Scientist: The target is a DNA-binding MarR family transcriptional regulator from Nonomuraea, possibly just one domain of it: MDRPIGYWLKHLDNLLESAMDQALETVTRREWQVLNAAAQGGGSGPMPFDGVEEAVERLVARGWLSDERLTEAGKAAHAEIAERVGRFRRQVSAGVTPEEYQATVDVLRRMAANLTGPPTS

The starting design is a 92-residue minibinder: SLSEEEKKEIEKFLSALPSHLKSYGLLTENGKISNFSEAREYVKDYIKGIEKKYGVKLDESDIRKGISASKNLSDKQKEEVIELAVDYLKSQ

A model of the two together, with the target as the first chain:
């Protein structure tokens, strides 16, 4: 039974969100953002969203962050989480060729454009 | 209702967005978004954060002006981030 594209878009989006939450299981999304910034050397300036200071405090308390830099334990933790995120992303694309991926993206882009662009009359 | 100082602060936040994505590992030197799902969520949080902080609603013109003011980033990098942010706005 062929389900329509809208079903698959919703279903896949929910699955991707759930899988990301599982990959991050030991940290919140805000903590993950702070870890990534520290791993890249930091220095992007202040962020306009809430929760950054609290995330920093929790990461310092875990011994993963010190003076805005990853500790050795923090580097190890970041690498382990990054590997789980990478594994999840590779699994999503398993059995999908680069050509299939690009064709899918092109179709979705055109459909989105039909909904946000001028009428084609 | 926005002061000139607040308008400058908003532009400064928007102009920093590409550098944030780069430091998060989401924007490469050649202008590629390395993980669109994470980048889109970051951009969403970033824009919502500005809107909440200043009590405003950003539009496409604000986004294009602010991100175009980014320093030390290529035109390709800036345009890719602009497209992502505008796509987010259009889905609202």
């Amino acid at each position: 039974m062929d389900r329509p594209i809208g079903y698959w878009l919703k279903h896949l989006d929910n699955l991707l969100e759930s899988a990301m939450d599982q990959a991050l299981e030991t940290v919140t999304r805000r903590e993950w953002q702070v870890l990534n910034a520290a791993a890249q050397g930091g220095g992007s300036g202040p962020m306009p969203f809430d929760g950054v200071e609290e995330a920093v405090e929790r990461l310092v308390a875990r011994g993963w962050l010190s003076d805005e830099r990853l500790t050795e334990a923090g580097k190890a933790a970041h690498a382990e989480i990054a590997e789980r995120v990478g594994r999840f992303r590779r699994q999503v694309s398993a059995g999908v060729t680069p050509e299939e991926y690009q064709a899918t993206v092109d179709v979705l882009r055109r459909m989105a454009a039909n909904l946000t662009g001028p009428p084609t009359s | 209702s926005l002061s000139e100082e607040e308008k400058k602060e908003i532009e400064k936040f928007l102009s920093a967005l590409p550098s944030h994505l780069k430091s998060y590992g989401l924007l490469t030197e050649n202008g590629k978004i390395s993980n669109f799902s994470e980048a889109r969520e970051y951009v969403k949080d970033y824009i919502k954060g500005i809107e909440k902080k200043y009590g405003v609603k950003l539009d496409e013109s604000d986004i294009r002006k602010g991100i175009s003011a980014s320093k030390n980033l290529s035109d390709k990098q800036k345009e890719e981030v602009i497209e992502l942010a505008v796509d987010y706005l259009k889905s609202q």

How does it sit?

Colleague: Every structure and outcome here is an in silico prediction, with binding judged by a model rather than measured. The binder mainly uses its first two helices. Its Phe13, His20, Tyr46 and Ile50 lie along the target loop running from Ser44 to Asp50, while its Tyr24 and Tyr42 meet the target helix bearing Trp32 and Gln33.

Scientist: The first trial combines E41A and I50F in helix 2. Glu41 grazes the target's Arg29, and Ile50 rests on its Pro48. What happens?

Colleague: The pair is predicted to be severely damaging, with no reliable pose, so the starting design remains the running best. Phenylalanine may fit poorly against the proline, but either replacement could be responsible.

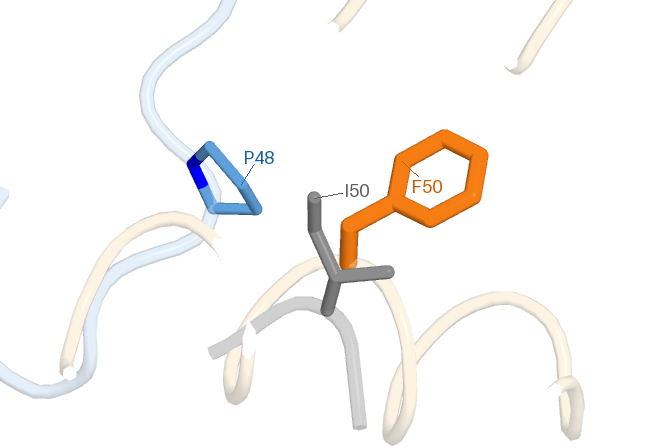
I50F beside target Pro48, with the old side chain gray, the new one orange and the target blue. In every panel, a dashed line is a polar contact in that particular model; only those that persist from model to model count as bonds in the text.

Scientist: What about Y24R with E41K? Tyr24, in helix 1, packs against target Trp32 and Gln33, and Glu41 is near target Arg29.

Colleague: Together they are predicted to be damaging. Lys41 gains a salt bridge to target Glu17, but Arg24 only skims the surface the tyrosine covered. Lost aromatic packing may outweigh the new charge pair.

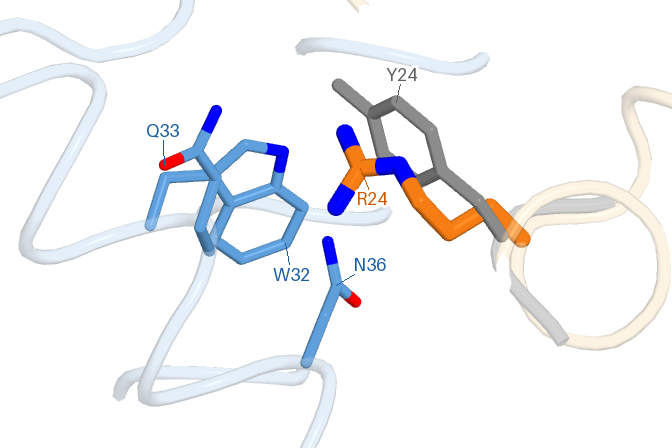
Y24R with target Trp32, Gln33 and Asn36.

Scientist: And S34T with G49I? Ser34, in a loop, brushes target Arg89, while Gly49, in helix 2, just reaches target Pro48 and Phe49.

Colleague: The prediction is heavily damaging, and no dependable pose emerges. A branched isoleucine could crowd the target loop, though the threonine's share is unknown.

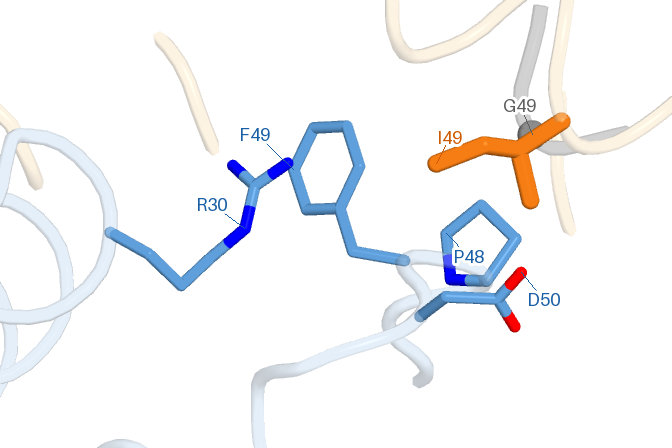
G49I with target Arg30, Pro48, Phe49 and Asp50.

Scientist: Take S23L with D45N. Ser23, in helix 1, hydrogen-bonds to target Ser44. Asp45, in helix 2, forms a salt bridge with target Arg30 and touches Phe49 there too.

Colleague: These are predicted to be very damaging, leaving the binder without a convincing placement. Leucine lacks the hydroxyl and asparagine the charge, and either loss could matter.

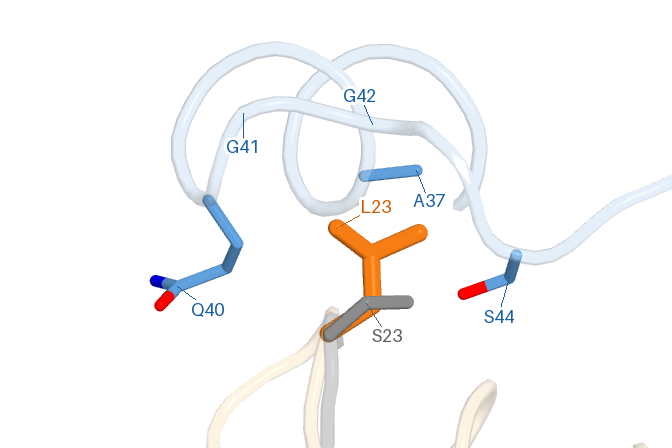
S23L with target Ala37, Gln40, Gly41, Gly42 and Ser44.

Scientist: How do Y24K and Y42M fare? Tyr24 lies on target Trp32 and Gln33, and Tyr42, in helix 2, on target Gln33 and Phe49.

Colleague: They are predicted to be severely damaging, and the pose becomes uncertain. Exchanging both rings for flexible chains probably strips away the flat surfaces around target Gln33.

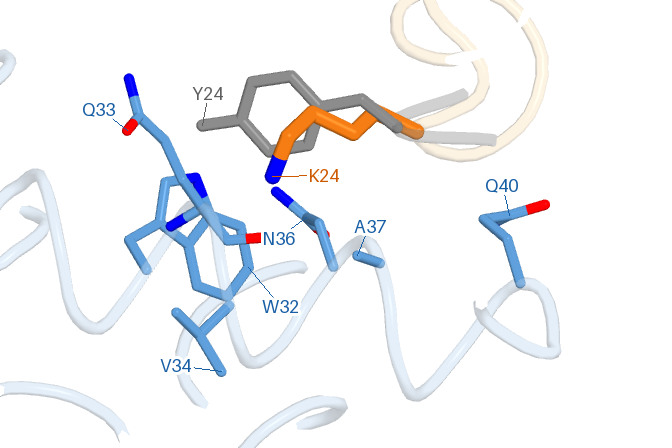
Y24K with target Trp32, Gln33, Val34, Asn36, Ala37 and Gln40.

Scientist: What does Y46W do alone? Tyr46, in helix 2, packs against target Pro48 and Phe49.

Colleague: It is predicted to be advantageous and becomes the running best. Trp46 keeps both contacts and adds target Met47, so the larger ring likely covers this hydrophobic loop more fully. The binder's His20 gives up a hydrogen bond to the target's Ser44 backbone but settles against its Gly45.

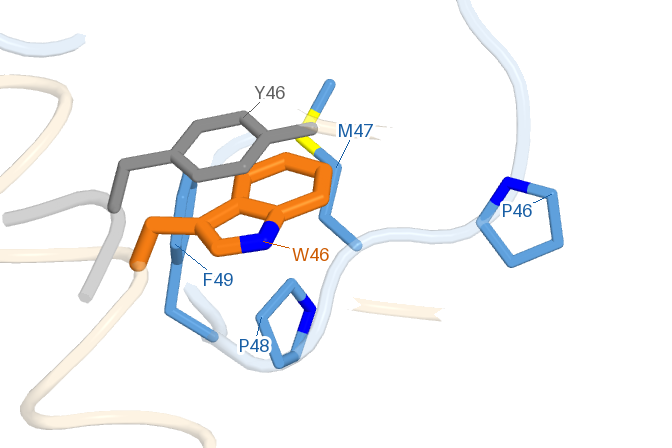
Y46W with target Pro46, Met47, Pro48 and Phe49.

Scientist: On that design, what about F13Y? Phe13, in helix 1, now touches target Met47 and Pro48.

Colleague: This is predicted to be damaging, so Phe13 stays. Tyr13 adds target Pro46, but the pose shifts. The binder's His20 gains hydrogen bonds to the loop backbone, while its Glu38 loses a salt bridge to target Arg29 and its Tyr24 leaves target Ala37 and Met47. The shift may cost more than it gains.

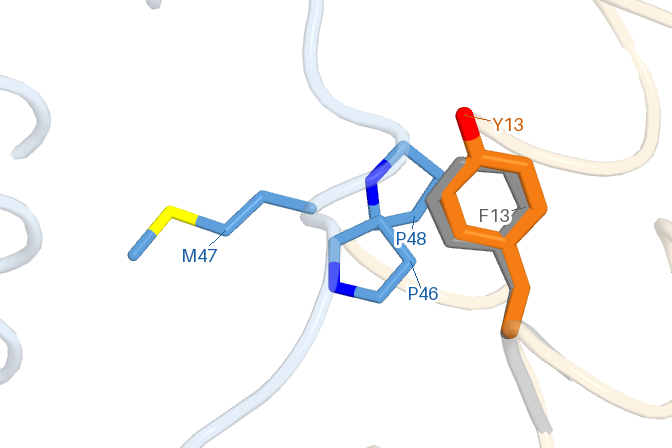
F13Y with target Pro46, Met47 and Pro48.

Scientist: And I50Q, where the isoleucine sits on target Pro48?

Colleague: That replacement is predicted to be highly damaging by itself, with no trustworthy pose. A polar amide is probably a poor partner for the proline ring, which suggests that isoleucine's compact, nonpolar shape matters.

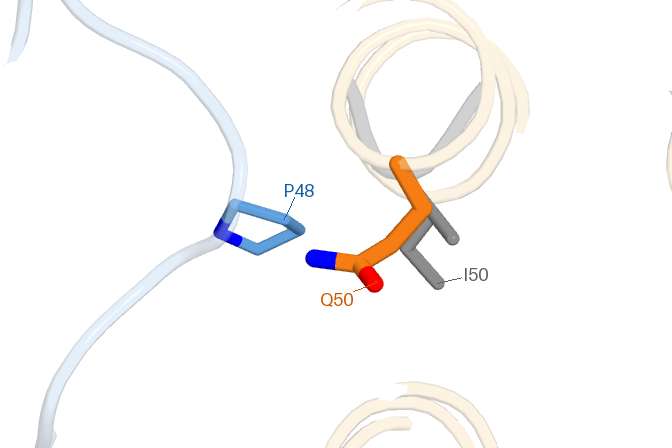
I50Q beside target Pro48.

Scientist: Consider S37D with G49A, both in helix 2. Ser37 has only glancing contact with target Arg29, as Gly49 does with target Pro48 and Phe49.

Colleague: The pair is predicted to be strongly advantageous and gives a new running best. The pose shifts: Ala49 packs against target Pro48 and Phe49, and helix 1 gains contacts with target Gly45 and Pro46. Asp37 touches target Leu16, though it sits near the like-charged target Asp13. Alanine may fill a small gap and steady the helix, but the credit cannot be divided.

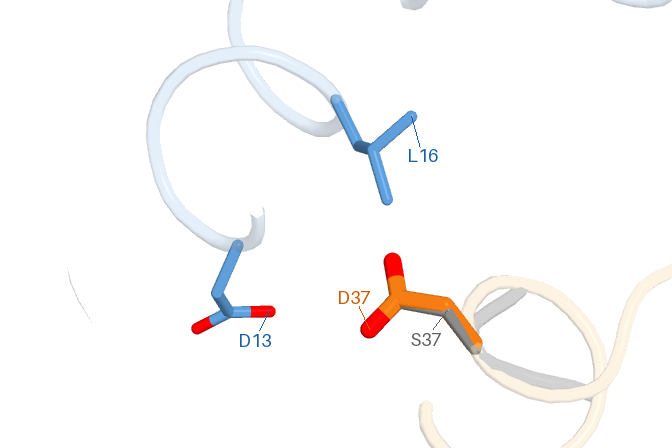
S37D with target Asp13 and Leu16.

Scientist: What of E83S and K90V in helix 4? Neither old residue has a lasting target contact in this pose.

Colleague: They are predicted to be tolerated, with essentially no change, and are not carried forward. The new residues make no steady contact either, so these positions probably lie outside the working interface.

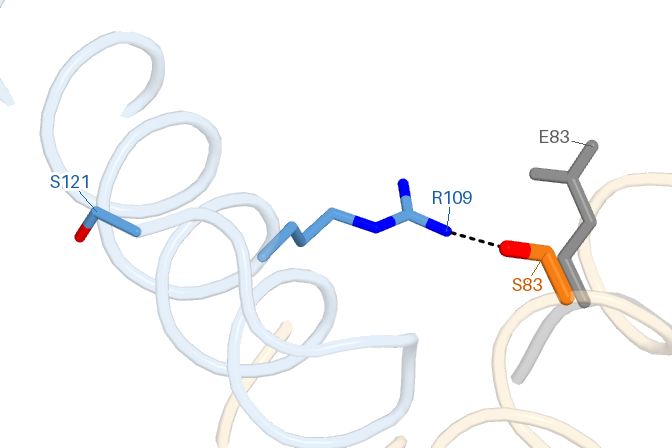
E83S with target Arg109 and Ser121.

Scientist: How about W46L? Trp46 covers target Met47, Pro48 and Phe49.

Colleague: Leucine is predicted to be severely damaging, and no credible pose remains. Being hydrophobic is apparently not enough: this site seems to need a broad aromatic face.

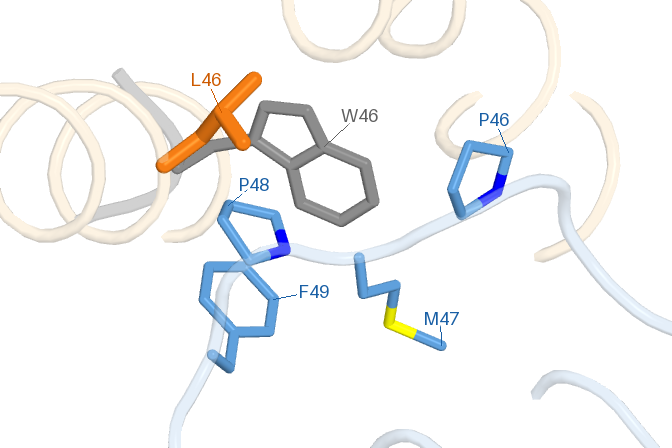
W46L with target Pro46, Met47, Pro48 and Phe49.

Scientist: Then E38I with K90Q? Glu38, in helix 2, now forms a salt bridge with target Arg89, and Lys90 has no steady partner.

Colleague: The combination is predicted to be damaging. Neither new residue holds onto the target, and the binder's Tyr24 loses its backbone hydrogen bond to target Arg89. Since position 90 accepted valine, the missing salt bridge is the likelier cause.

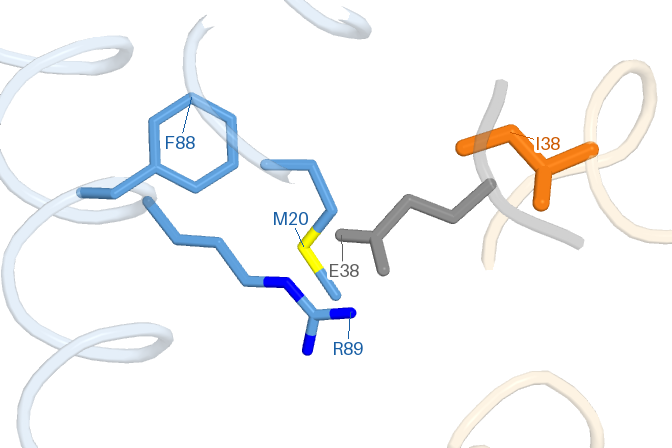
E38I with target Met20, Phe88 and Arg89.

Scientist: What about F13Y paired with R40Y? Phe13 currently lies on target Pro46, Met47 and Pro48, while Arg40, in helix 2, makes no lasting contact.

Colleague: This pair is predicted to be advantageous, and both join the running best. Tyr13 keeps the same partners, and Tyr40 has none. Elsewhere, the binder's Asp37 hydrogen-bonds to target Tyr101, its Glu41 packs against target Leu16, and its Lys44 pairs with target Glu17. The benefit may be indirect. F13Y alone hurt an earlier design, so either the changed background or R40Y could make the difference.

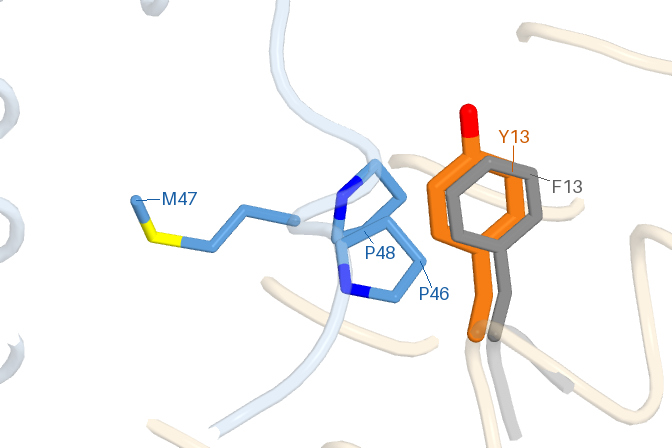
F13Y with target Pro46, Met47 and Pro48.

Scientist: And Y42Q with I50Q? Tyr42 packs against and hydrogen-bonds to target Gln33, and Ile50 still rests on target Pro48.

Colleague: Predicted to be very damaging, they leave no reliable pose. I50Q did that alone earlier, so this says little about position 42.

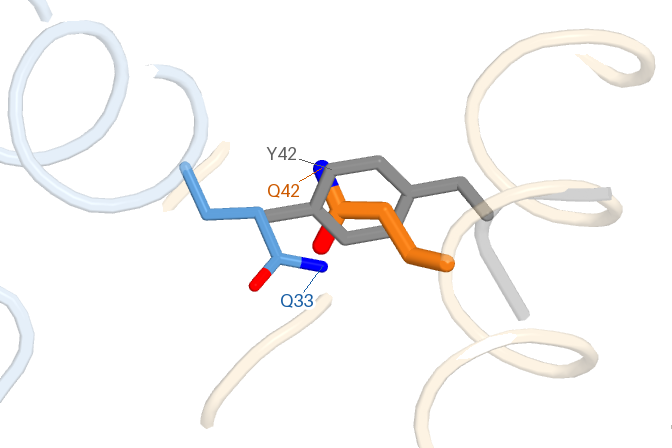
Y42Q beside target Gln33.

Scientist: What happens with Y24F? Tyr24 packs on target Trp32 and Gln33, and its backbone hydrogen-bonds to target Arg89.

Colleague: Removing the hydroxyl is predicted to be strongly damaging. Phe24 retains those contacts and adds target Asn36, so its own contacts don't explain the result. However, the binder's Ser19 loses hydrogen bonds to target Gln40 and Ser44, and its Ala16 leaves target Pro46. Helix 1 may be sitting less well.

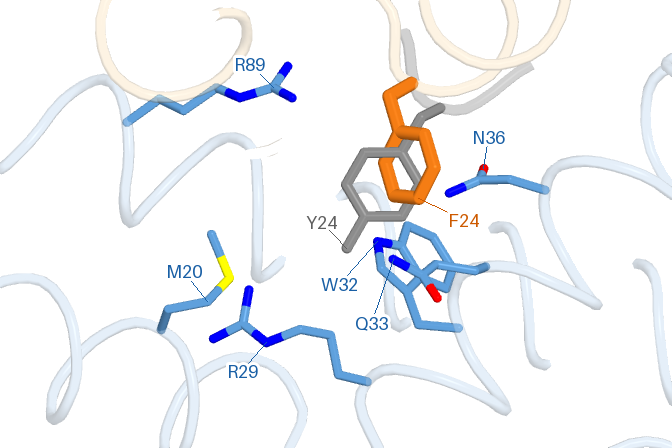
Y24F with target Met20, Arg29, Trp32, Gln33, Asn36 and Arg89.

Scientist: Take G25W with Y42A. Gly25, in the loop after helix 1, grazes target Arg89, while Tyr42 holds target Gln33.

Colleague: The predicted effect is heavily damaging. Trp25 reaches target Gln40, but Ala42 has no steady contact, and the binder's Ser19 again loses its bonds to target Gln40 and Ser44. Both the added bulk and the missing ring may contribute.

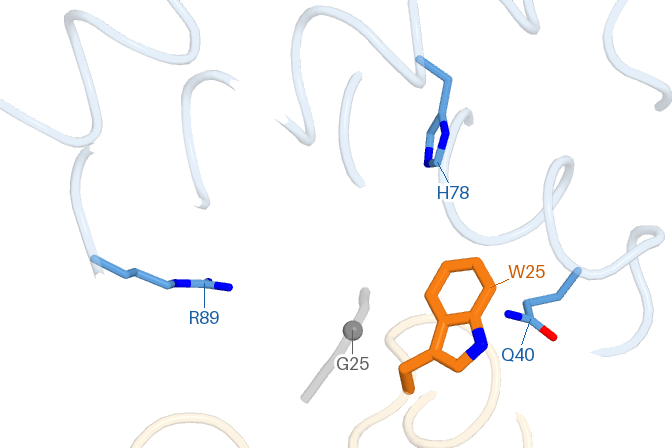
G25W with target Gln40, His78 and Arg89.

Scientist: How do S19Q and W46Y fare? Ser19, in helix 1, hydrogen-bonds to target Gln40 and Ser44, and Trp46 spans target Met47, Pro48 and Phe49.

Colleague: They are predicted to be severely damaging. Gln19 makes no lasting contact. Tyr46 hydrogen-bonds to the target's Pro46 backbone but gives up Met47. Tyrosine was already the less favored ring here, and glutamine is probably too long to stand in for serine.

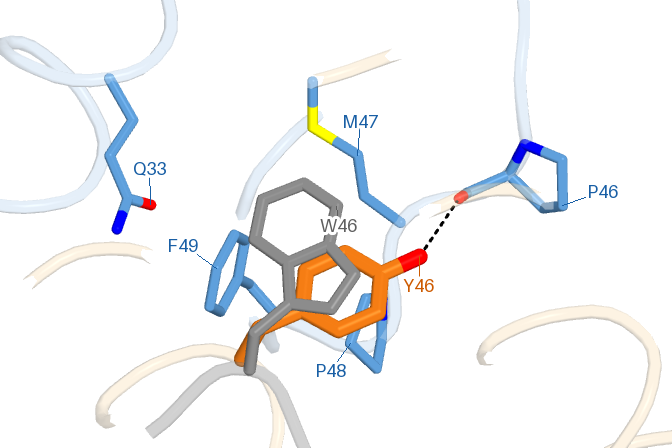
W46Y with target Gln33, Pro46, Met47, Pro48 and Phe49.

Scientist: What about G25F alone, at the glycine that brushes target Arg89?

Colleague: It is predicted to be highly damaging. Phe25 only skims target Asn36 and Arg89, while the binder's Ser19 loses hydrogen bonds to target Gln40 and Ser44. Glycine may allow a backbone turn that keeps helix 1 in position.

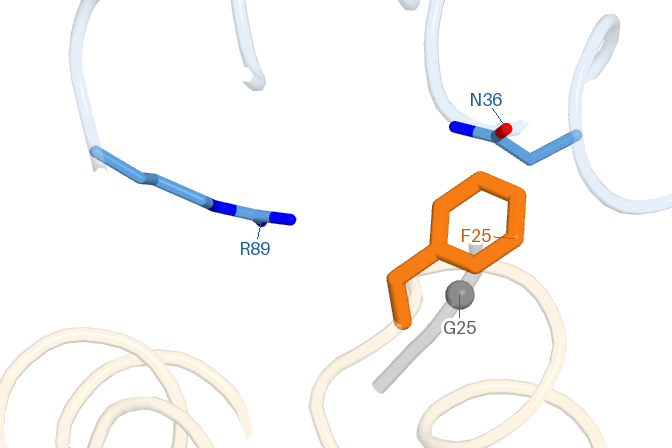
G25F with target Asn36 and Arg89.

Scientist: And S23L with G25D? Ser23 now packs against target Asn36 and Gln40, with a backbone hydrogen bond to the latter, and Gly25 lies near target Arg89.

Colleague: These are predicted to be strongly damaging. Leu23 keeps only the packing on target Gln40, Asp25 forms no salt bridge with the arginine, and the binder's Ser19 loses its hydrogen bonds to the target. This fits a need for small residues here, though the two effects cannot be separated.

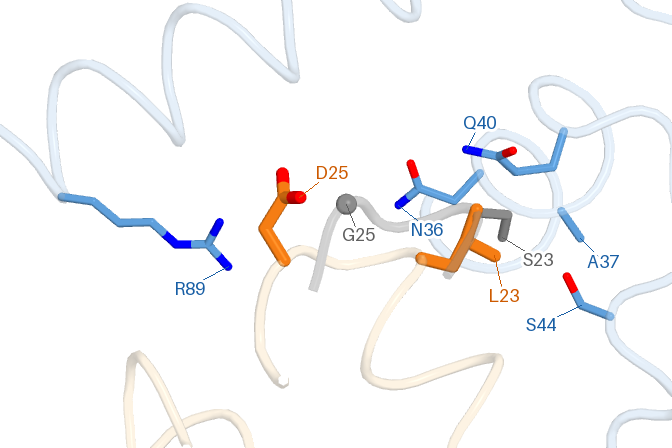
S23L and G25D with target Asn36, Ala37, Gln40, Ser44 and Arg89.

Scientist: Which design is best overall?

Colleague: The one carrying F13Y, S37D, R40Y, Y46W and G49A. It has a confidently modelled interface and is predicted to bind far better than the start.

Its sequence is: SLSEEEKKEIEKYLSALPSHLKSYGLLTENGKISNFDEAYEYVKDWIKAIEKKYGVKLDESDIRKGISASKNLSDKQKEEVIELAVDYLKSQ

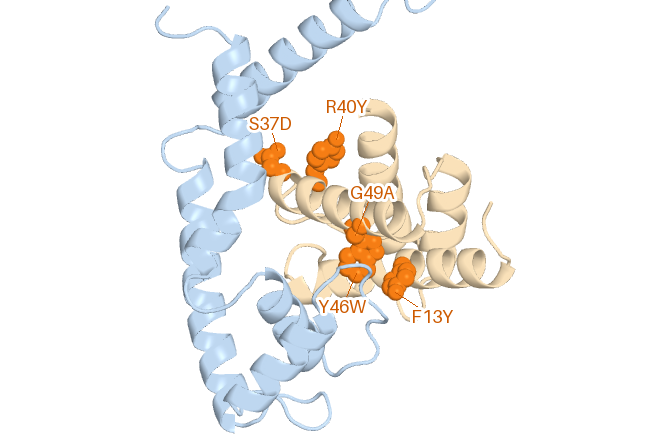
The whole final complex, with the target pale blue, the binder pale orange and the side chains that differ from the start as orange spheres.

Scientist: So what does this target want from a binder?

Colleague: The predictions favor close nonpolar cover of the target's loop from Pro46 to Phe49. On the binder, that means tryptophan at 46, isoleucine at 50 and an aromatic ring at 13, with alanine at 49 favored in combination with Asp37.

Against the target's Trp32 and Gln33, they favor tyrosine at binder position 24 and, less certainly, at 42. Small residues at binder positions 19, 23 and 25 seem to preserve the hydrogen bonds to target Gln40 and Ser44, which weaken or vanish in several much poorer variants.

Polar partners complete the modelled interface: binder Glu38 with target Arg89, binder Asp45 with target Arg29, binder Lys44 with target Asp13 and Glu17, and binder Asp37 with target Tyr101. None was tested in isolation.

The predictions argue against a smaller side chain at binder position 46, a polar one at 50, bulk at 25 and even the loss of the hydroxyl at 24. A replacement that adds a local contact can still be a poor trade if it unsettles the rest of the interface.